Side-chain swaps in a nanobody against the Doc toxin

The target was the death on curing protein, Doc, a toxin from the bacterial family Xanthomonadaceae. The sequence used, which may cover just one domain, was: MAAMRVVIDPGYERAVAAALDLLIDQDALLAAERLLERALRFLPALLAQFPRAGRDSIARNPASDKVSMAVEHLHALLGDDIELREYLLDDYLALYAIRHETVTLLTLRHHRQSGFALVT

The binding site was a mostly helical surface on which nonpolar side chains lay beside acidic ones. The binder was a nanobody, a single antibody domain with three binding loops called CDR1, CDR2 and CDR3. Its starting sequence was: QVQLVESGGGVVQPGRSLRLSCAASGFTFSGLRMGWYRQAPGKQRELVASISFLGITTNYADSVKGRFTISRDNSKNTMYLQMNSLKPEDTAVYYCAKARKLSGERYDYWGQGTQVTVSS

Here is the predicted structure of the unmutated complex.
Amino acid sequence: MAAMRVVIDPGYERAVAAALDLLIDQDALLAAERLLERALRFLPALLAQFPRAGRDSIARNPASDKVSMAVEHLHALLGDDIELREYLLDDYLALYAIRHETVTLLTLRHHRQSGFALVT
Amino acid sequence: QVQLVESGGGVVQPGRSLRLSCAASGFTFSGLRMGWYRQAPGKQRELVASISFLGITTNYADSVKGRFTISRDNSKNTMYLQMNSLKPEDTAVYYCAKARKLSGERYDYWGQGTQVTVSS
């Protein structure tokens, strides 16, 4: 299978920037450098070769009606070809979508947050 | 030492092109938010273009939209401004600016500027 094209959504860039700024404000520079490398080099390279390395993040969580409705809305807007997954990067969860031959990195949250903000 | 060094300015005829470069050094992270400002004699410094730390999001002043293109190469720690279809009103000192943070709108570091003169 050919390598997937990986696209970084502006929402992912903003989430990574916010997480980095927080770590820098805490003087956690080694953690900031690690997050930068893993979120912007390691993960895109991994998903280009193994787009399903993350877990199926939303189809497995029936306890969240709001999340289920957002997923159904996203499918209605973009079609049934979209597949949402999440990948654990240390203390962060990266949400991404697979559609056709493209992986799109959508957002990042700290694992203590209760979900993702989906962008329509 | 934090340094921003602009280059590529000069005197050109209307309708011609110039490419400005800003080399950045002394920063912990090369991918910080950056922008180009300009100041004509007797006028306030104004934003020309800005670019997010990965280059995904760009903004332009209305007066330059469609003619100027901002870009960056984080592996070279350099930002560029491609200026096409230059007009006499583009005459100014052009400054490179770089933020201390990856998010927000504030710029903390400034270069010395490079003169661009557009005249017959």

All structures and binding changes described here were computed predictions, not experimental observations. Residues are numbered sequentially along each chain, without an antibody numbering scheme.

In the starting design, Phe29 of CDR1 lay against the target's Ile24, Ala32, Glu33 and Leu36. CDR2 gathered around target Glu13, which formed hydrogen bonds with binder Ser52 and the backbone of Leu54, while the loop's Phe53, Leu54 and Ile56 covered nearby nonpolar surface. In CDR3, Lys101 formed a salt bridge with target Asp25, and Leu102 and Ser103 hydrogen-bonded to target Asp21. Each design below made one swap in the incumbent, meaning the best binder so far, and was compared with it.

The I56Y swap in CDR2 ranked worse than the starting design. Isoleucine had rested against the target's Ile8, Pro10 and Glu13, whereas the tyrosine design could not be placed reliably on the target. A large aromatic ring may have needed more room than this spot offered.

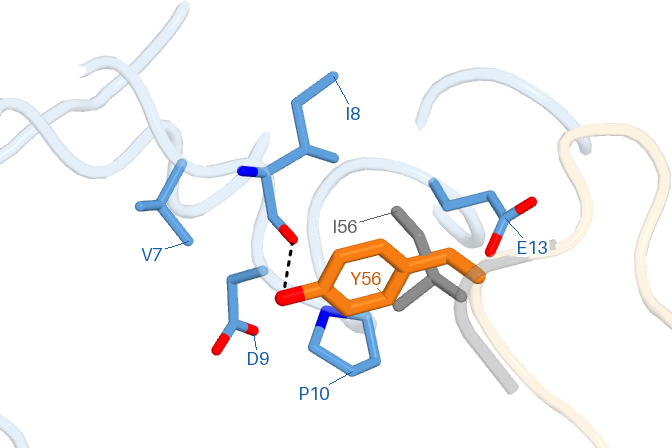
The I56Y swap, with the old side chain in gray, the new one in orange, and target Val7, Ile8, Asp9, Pro10 and Glu13 in blue. Each close-up shows one of several predicted models, with close polar atoms joined by dashes; some don't hold up in repeat predictions, and the text doesn't count them.

I56D, at the same position, gave a predicted loss, and its binding geometry was uncertain. Aspartate is small, so bulk was an unlikely cause. More plausibly, the swap gave up nonpolar contact with target Ile8 and Pro10 while bringing a negative charge close to Glu13.

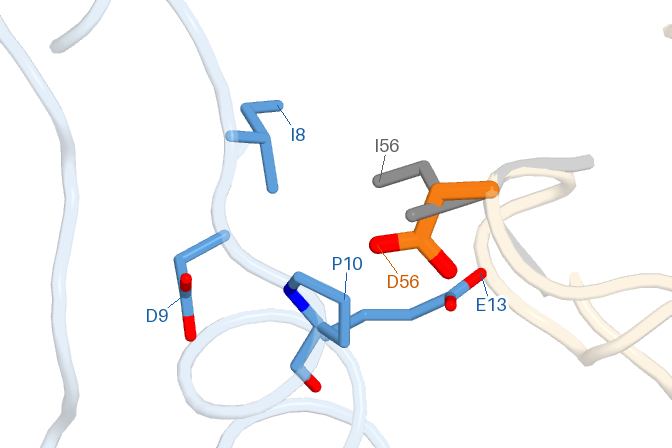
I56D laid onto the incumbent's pose, beside target Ile8, Asp9, Pro10 and Glu13.

Predicted affinity decreased with G55L, one residue earlier in CDR2. Glycine had only grazed target Glu13, and the leucine design had no dependable bound structure. With so little contact to lose, the cost may have come from fitting a bulky side chain into the loop.

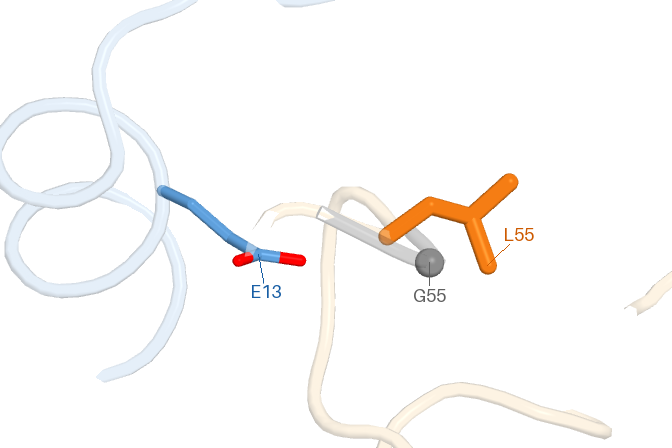
G55L overlaid on the incumbent's pose, with target Glu13.

The L32S swap in CDR1 brought a predicted gain, and this design became the incumbent. Neither leucine nor serine touched the target consistently, and elsewhere binder Leu54 lost its contact with target Ile8, so the contacts did not explain the result. A small polar residue may simply have suited the loop better.

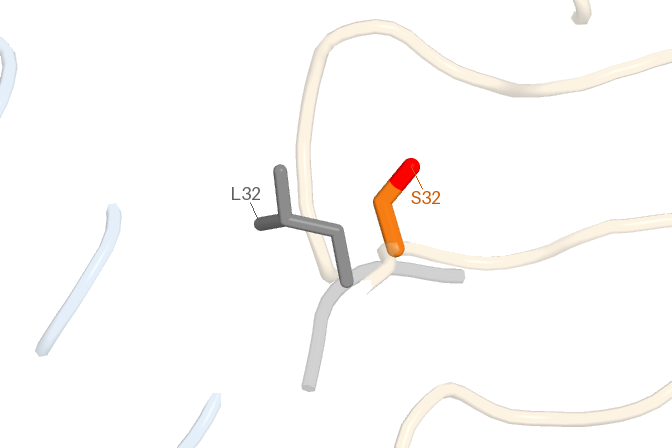
The L32S swap, with no target residue near enough to be drawn.

F53R, made in CDR2 with Ser32 now in place, ranked far worse. In the incumbent, the phenylalanine ring lay against target Glu13 and Ala17; with arginine, no trustworthy complex emerged. A positive charge might look attractive near a glutamate, but a ring can lie on glutamate's carbon stem and alanine's methyl group, and that nonpolar fit was probably what mattered.

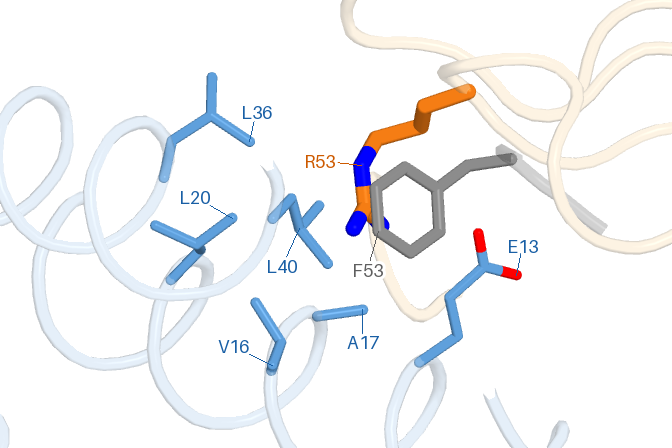
F53R among target Glu13, Val16, Ala17, Leu20, Leu36 and Leu40.

With I56T, predicted affinity was essentially unchanged, and the incumbent stayed. Threonine kept isoleucine's contacts with target Pro10 and Glu13 but no longer reached Ile8. It added side-chain and backbone hydrogen bonds to Glu13, and binder Phe53 gained a backbone hydrogen bond to the same residue. The new polar contacts may have offset the lost packing.

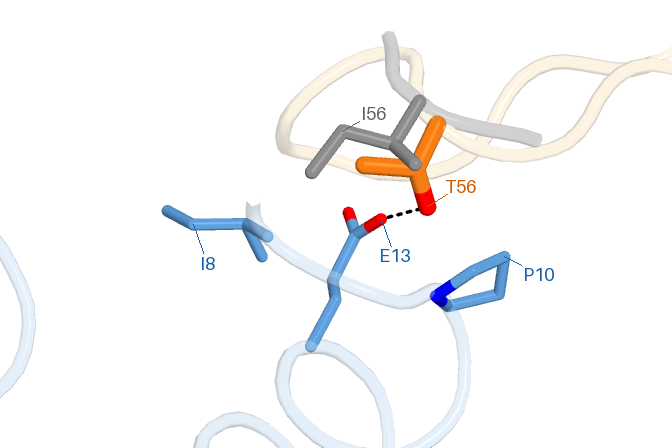
I56T beside target Ile8, Pro10 and Glu13.

A large predicted loss followed T57M, further along CDR2. Threonine had made only glancing contact with target Pro10 and Glu13, and the methionine design could not be positioned with confidence. Such faint contacts did not account for so large an effect. Threonine branches close to the backbone and favors extended conformations, so it may have helped hold the loop's shape.

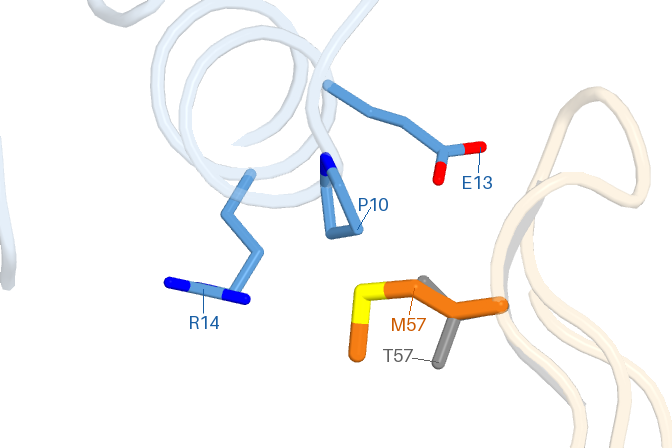
T57M laid onto the incumbent's pose, near target Pro10, Glu13 and Arg14.

The G55N design ranked about level with the incumbent and was not carried forward. Asparagine brushed target Glu13 just as glycine had, while binder Phe29 lost contact with target Ile24. Asparagine adopts glycine-like turn conformations more readily than most residues do, which could explain why it was tolerated where leucine was not.

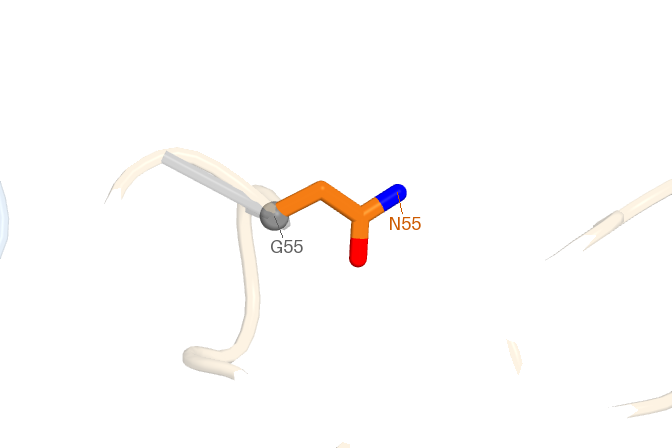
The G55N swap, with no target residue within drawing range.

I56S left predicted affinity about where it was, so Ile56 remained. Of isoleucine's packing partners, serine kept only target Pro10, but it formed side-chain and backbone hydrogen bonds with Glu13. Elsewhere, binder Thr28 gained a hydrogen bond to target Glu33, binder Phe53 gained a backbone hydrogen bond to Glu13 and contact with target Val16, and binder Phe29 let go of target Ile24. As with threonine, a small hydroxyl-bearing residue seemed to trade packing for hydrogen bonding at little net cost.

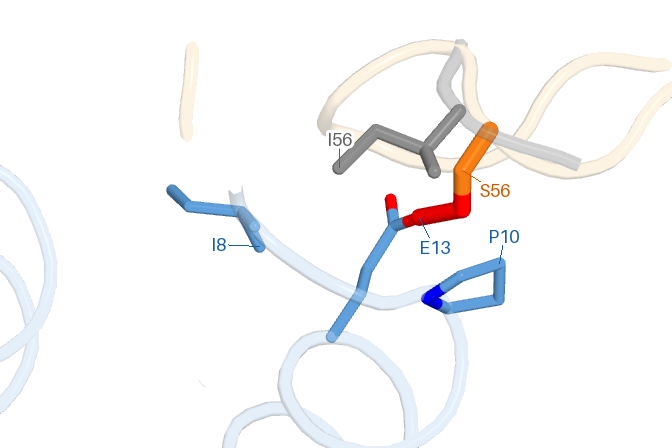
I56S with target Ile8, Pro10 and Glu13.

The I56V swap produced no clear predicted gain or loss and was not kept. Valine, one carbon smaller than isoleucine, held on to target Pro10 and Glu13 but fell short of Ile8. No new hydrogen bond compensated this time, which suggested that the Ile8 contact had been worth little. The position appeared to accept various compact, uncharged side chains.

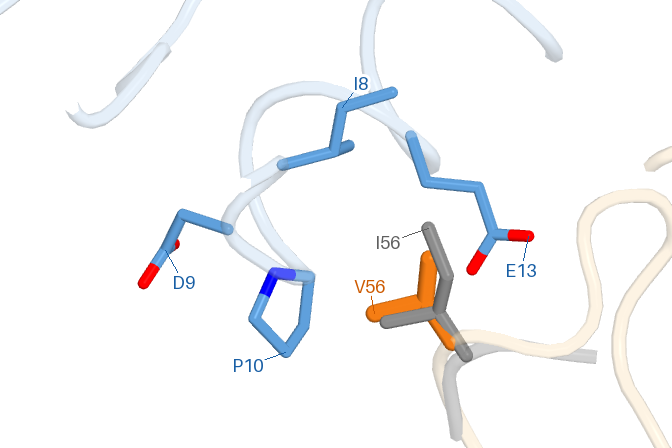
I56V next to target Ile8, Asp9, Pro10 and Glu13.

Predicted affinity decreased sharply with G55P. Where glycine had lightly touched target Glu13, proline left the binder without a reliable placement. Its ring restricts the backbone and removes the amide hydrogen, so it probably could not follow the turn that glycine and asparagine allowed.

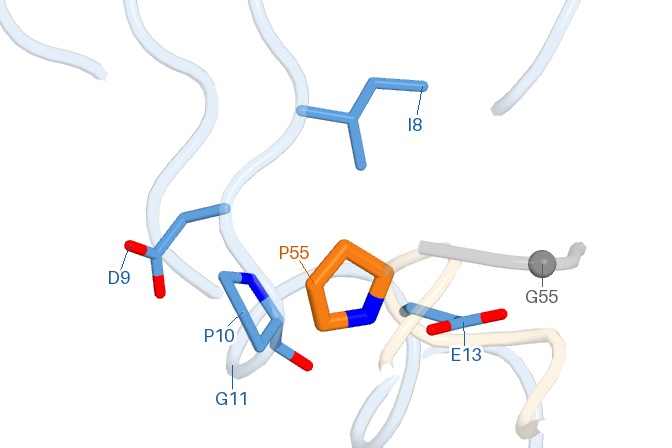
G55P overlaid on the incumbent's pose, with target Ile8, Asp9, Pro10, Gly11 and Glu13.

G55K ranked far worse than the incumbent. Lysine skimmed target Glu13 much as glycine had and formed no salt bridge with it, so the contacts left the loss unexplained. Together with the leucine result, it suggested that this turn accommodated large side chains poorly, even one opposite in charge to the nearby target surface.

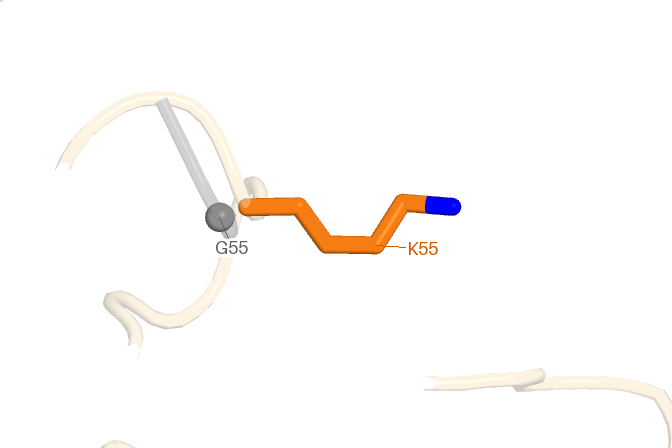
The G55K swap, with no target residue close enough to appear.

L54G, also in CDR2, led to a predicted loss. The backbone hydrogen bond to target Glu13 survived, but leucine's packing against Glu13 and Leu40 disappeared with its side chain. Binder Phe53 picked up target Val16 and Leu36, binder Thr28 gained a hydrogen bond to target Glu33, and binder Phe29 lost target Ile24. These shifts apparently did not make up for uncovering Leu40, and a glycine next to Gly55 may also have loosened the loop.

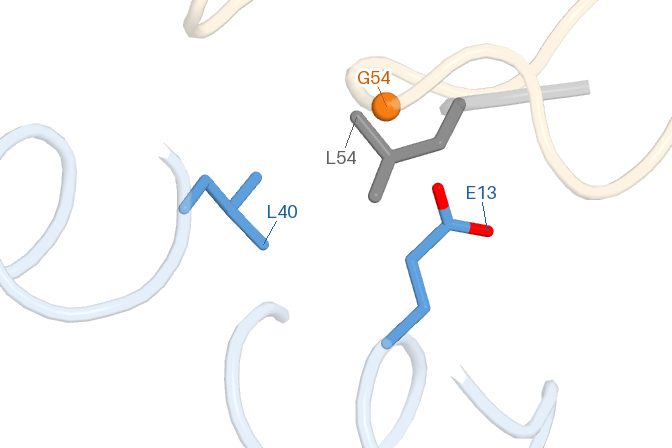
L54G beside target Glu13 and Leu40.

For F53K, the predicted loss was large. The ring that had rested on target Glu13 and Ala17 was gone, and the modelled complex was too uncertain to assign new contacts. Lysine thus behaved like arginine, supporting the inference that a flexible, positively charged chain was a poor substitute for a flat nonpolar surface here.

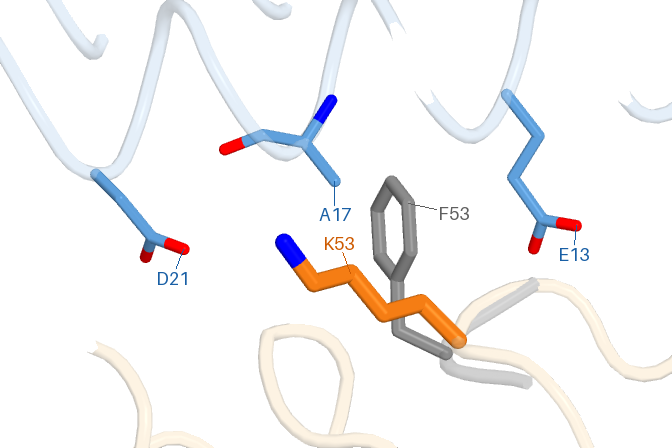
F53K laid onto the incumbent's pose, with target Glu13, Ala17 and Asp21.

Predicted affinity increased with G31I in CDR1, making G31I/L32S the incumbent. Glycine had made no lasting contact with the target, whereas isoleucine reached target Leu36. Binder Phe29 lost its contact with target Ile24 at the same time. Bringing two aliphatic side chains together shields both from water, and that benefit probably outweighed what was given up.

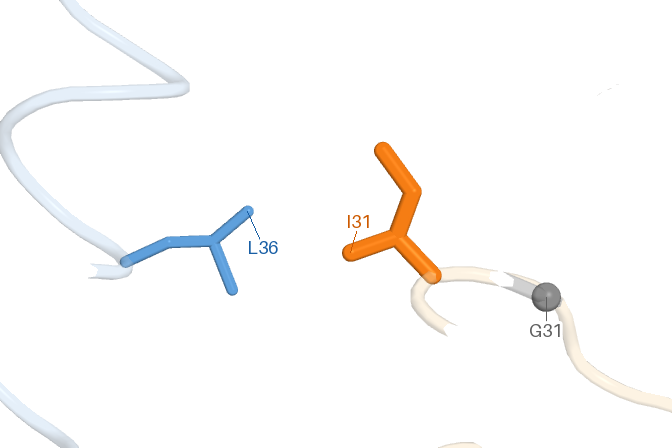
G31I beside target Leu36, with the earlier binder laid onto the new pose.

The L54K design ranked far worse than this new incumbent, in which Leu54 lay against target Ile8, Glu13 and Leu40. Lysine preserved the backbone hydrogen bond to Glu13 and still touched Leu40, but it lost the other packing and made no salt bridge. The likely penalty was an unpaired charge beside nonpolar surface. Both this swap and the glycine swap pointed to a need for hydrophobic bulk at position 54.

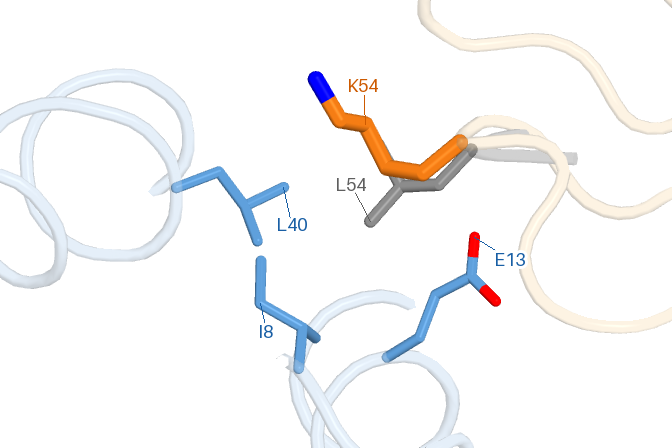
L54K among target Ile8, Glu13 and Leu40.

In CDR3, L102K caused a steep decrease in predicted affinity. Leucine had nestled against target Ala17 and Leu20, with a backbone hydrogen bond to Asp21. Lysine kept that bond and the Ala17 contact, but lay against Asp21 instead of Leu20, and binder Phe53 also lost touch with Leu20. Despite the neighboring acid, no salt bridge formed, suggesting that this side chain faced a patch better suited to hydrocarbon.

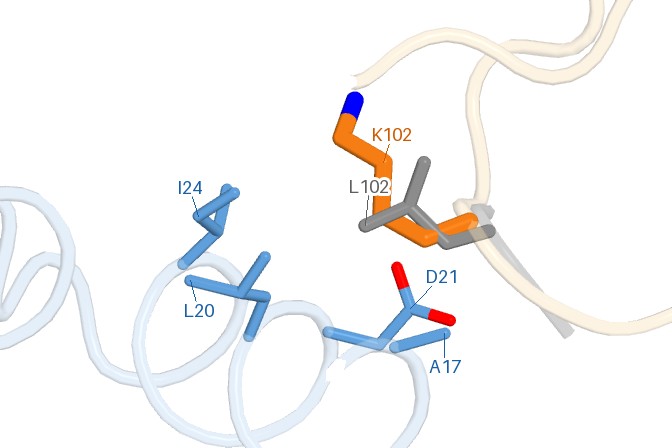
L102K with target Ala17, Leu20, Asp21 and Ile24.

R100K, in the same loop, ranked about the same as the incumbent, and arginine was retained. Arg100 had formed a salt bridge with target Asp25, while the shorter lysine made no persistent contact. The bridge therefore seemed to contribute little, perhaps because pairing charges means giving up their favorable interactions with water.

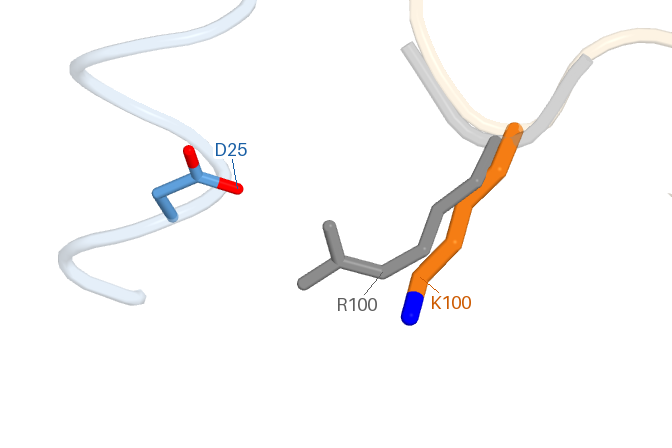
R100K near target Asp25.

The L102I swap yielded a predicted gain and was kept. Like leucine, isoleucine lay against target Ala17 and Leu20 and made the backbone hydrogen bond to Asp21, but it also packed against Asp21. Binder Ser103 gained contact with target Ala17, while binder Phe53 lost Leu20. Moving the branch point nearer the backbone may have fitted the loop more closely to the helix while keeping the side chain nonpolar. Because the Phe53 contact was lost with both lysine and isoleucine, that loss alone was unlikely to explain the lysine result.

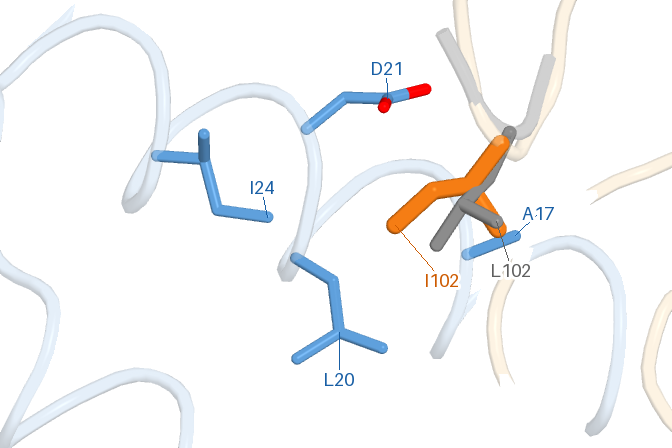
L102I with target Ala17, Leu20, Asp21 and Ile24.

The best design overall was G31I/L32S/L102I, which ranked far better than the start and had a confidently predicted interface. Its sequence was: QVQLVESGGGVVQPGRSLRLSCAASGFTFSISRMGWYRQAPGKQRELVASISFLGITTNYADSVKGRFTISRDNSKNTMYLQMNSLKPEDTAVYYCAKARKISGERYDYWGQGTQVTVSS

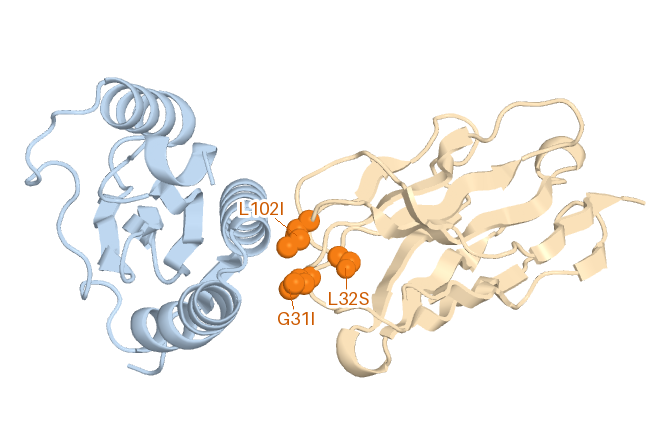
The whole final complex, with the target in pale blue, the binder in pale orange and the G31I/L32S/L102I side chains as orange spheres.

Taken together, the predictions favored a binder that covered the target's nonpolar patches with hydrophobic side chains and met its acids with well-placed polar groups. The packing came from binder Ile31 on target Leu36, Phe53 on Glu13, Ala17 and Leu40, Leu54 on Glu13 and Leu40, and Ile102 on Ala17, Leu20 and Asp21. The polar contacts ran from binder Ser52 and the Leu54 backbone to target Glu13, from Ser103 and the Ile102 backbone to Asp21, and from Lys101 to Asp25. Ser52, Lys101 and Ser103 were never swapped, so their value was inferred from contacts alone.

Around that core, the predictions favored serine over leucine at binder position 32, glycine or asparagine at 55, a compact uncharged residue at 56 and threonine over methionine at 57, while position 100 accepted arginine or lysine. They disfavored removing the side chain at 54, placing leucine, proline or lysine at 55, and placing tyrosine or aspartate at 56. Although the site was acidic, every swap that put a positive charge at the hydrophobic positions 53, 54 or 102 brought a large predicted loss.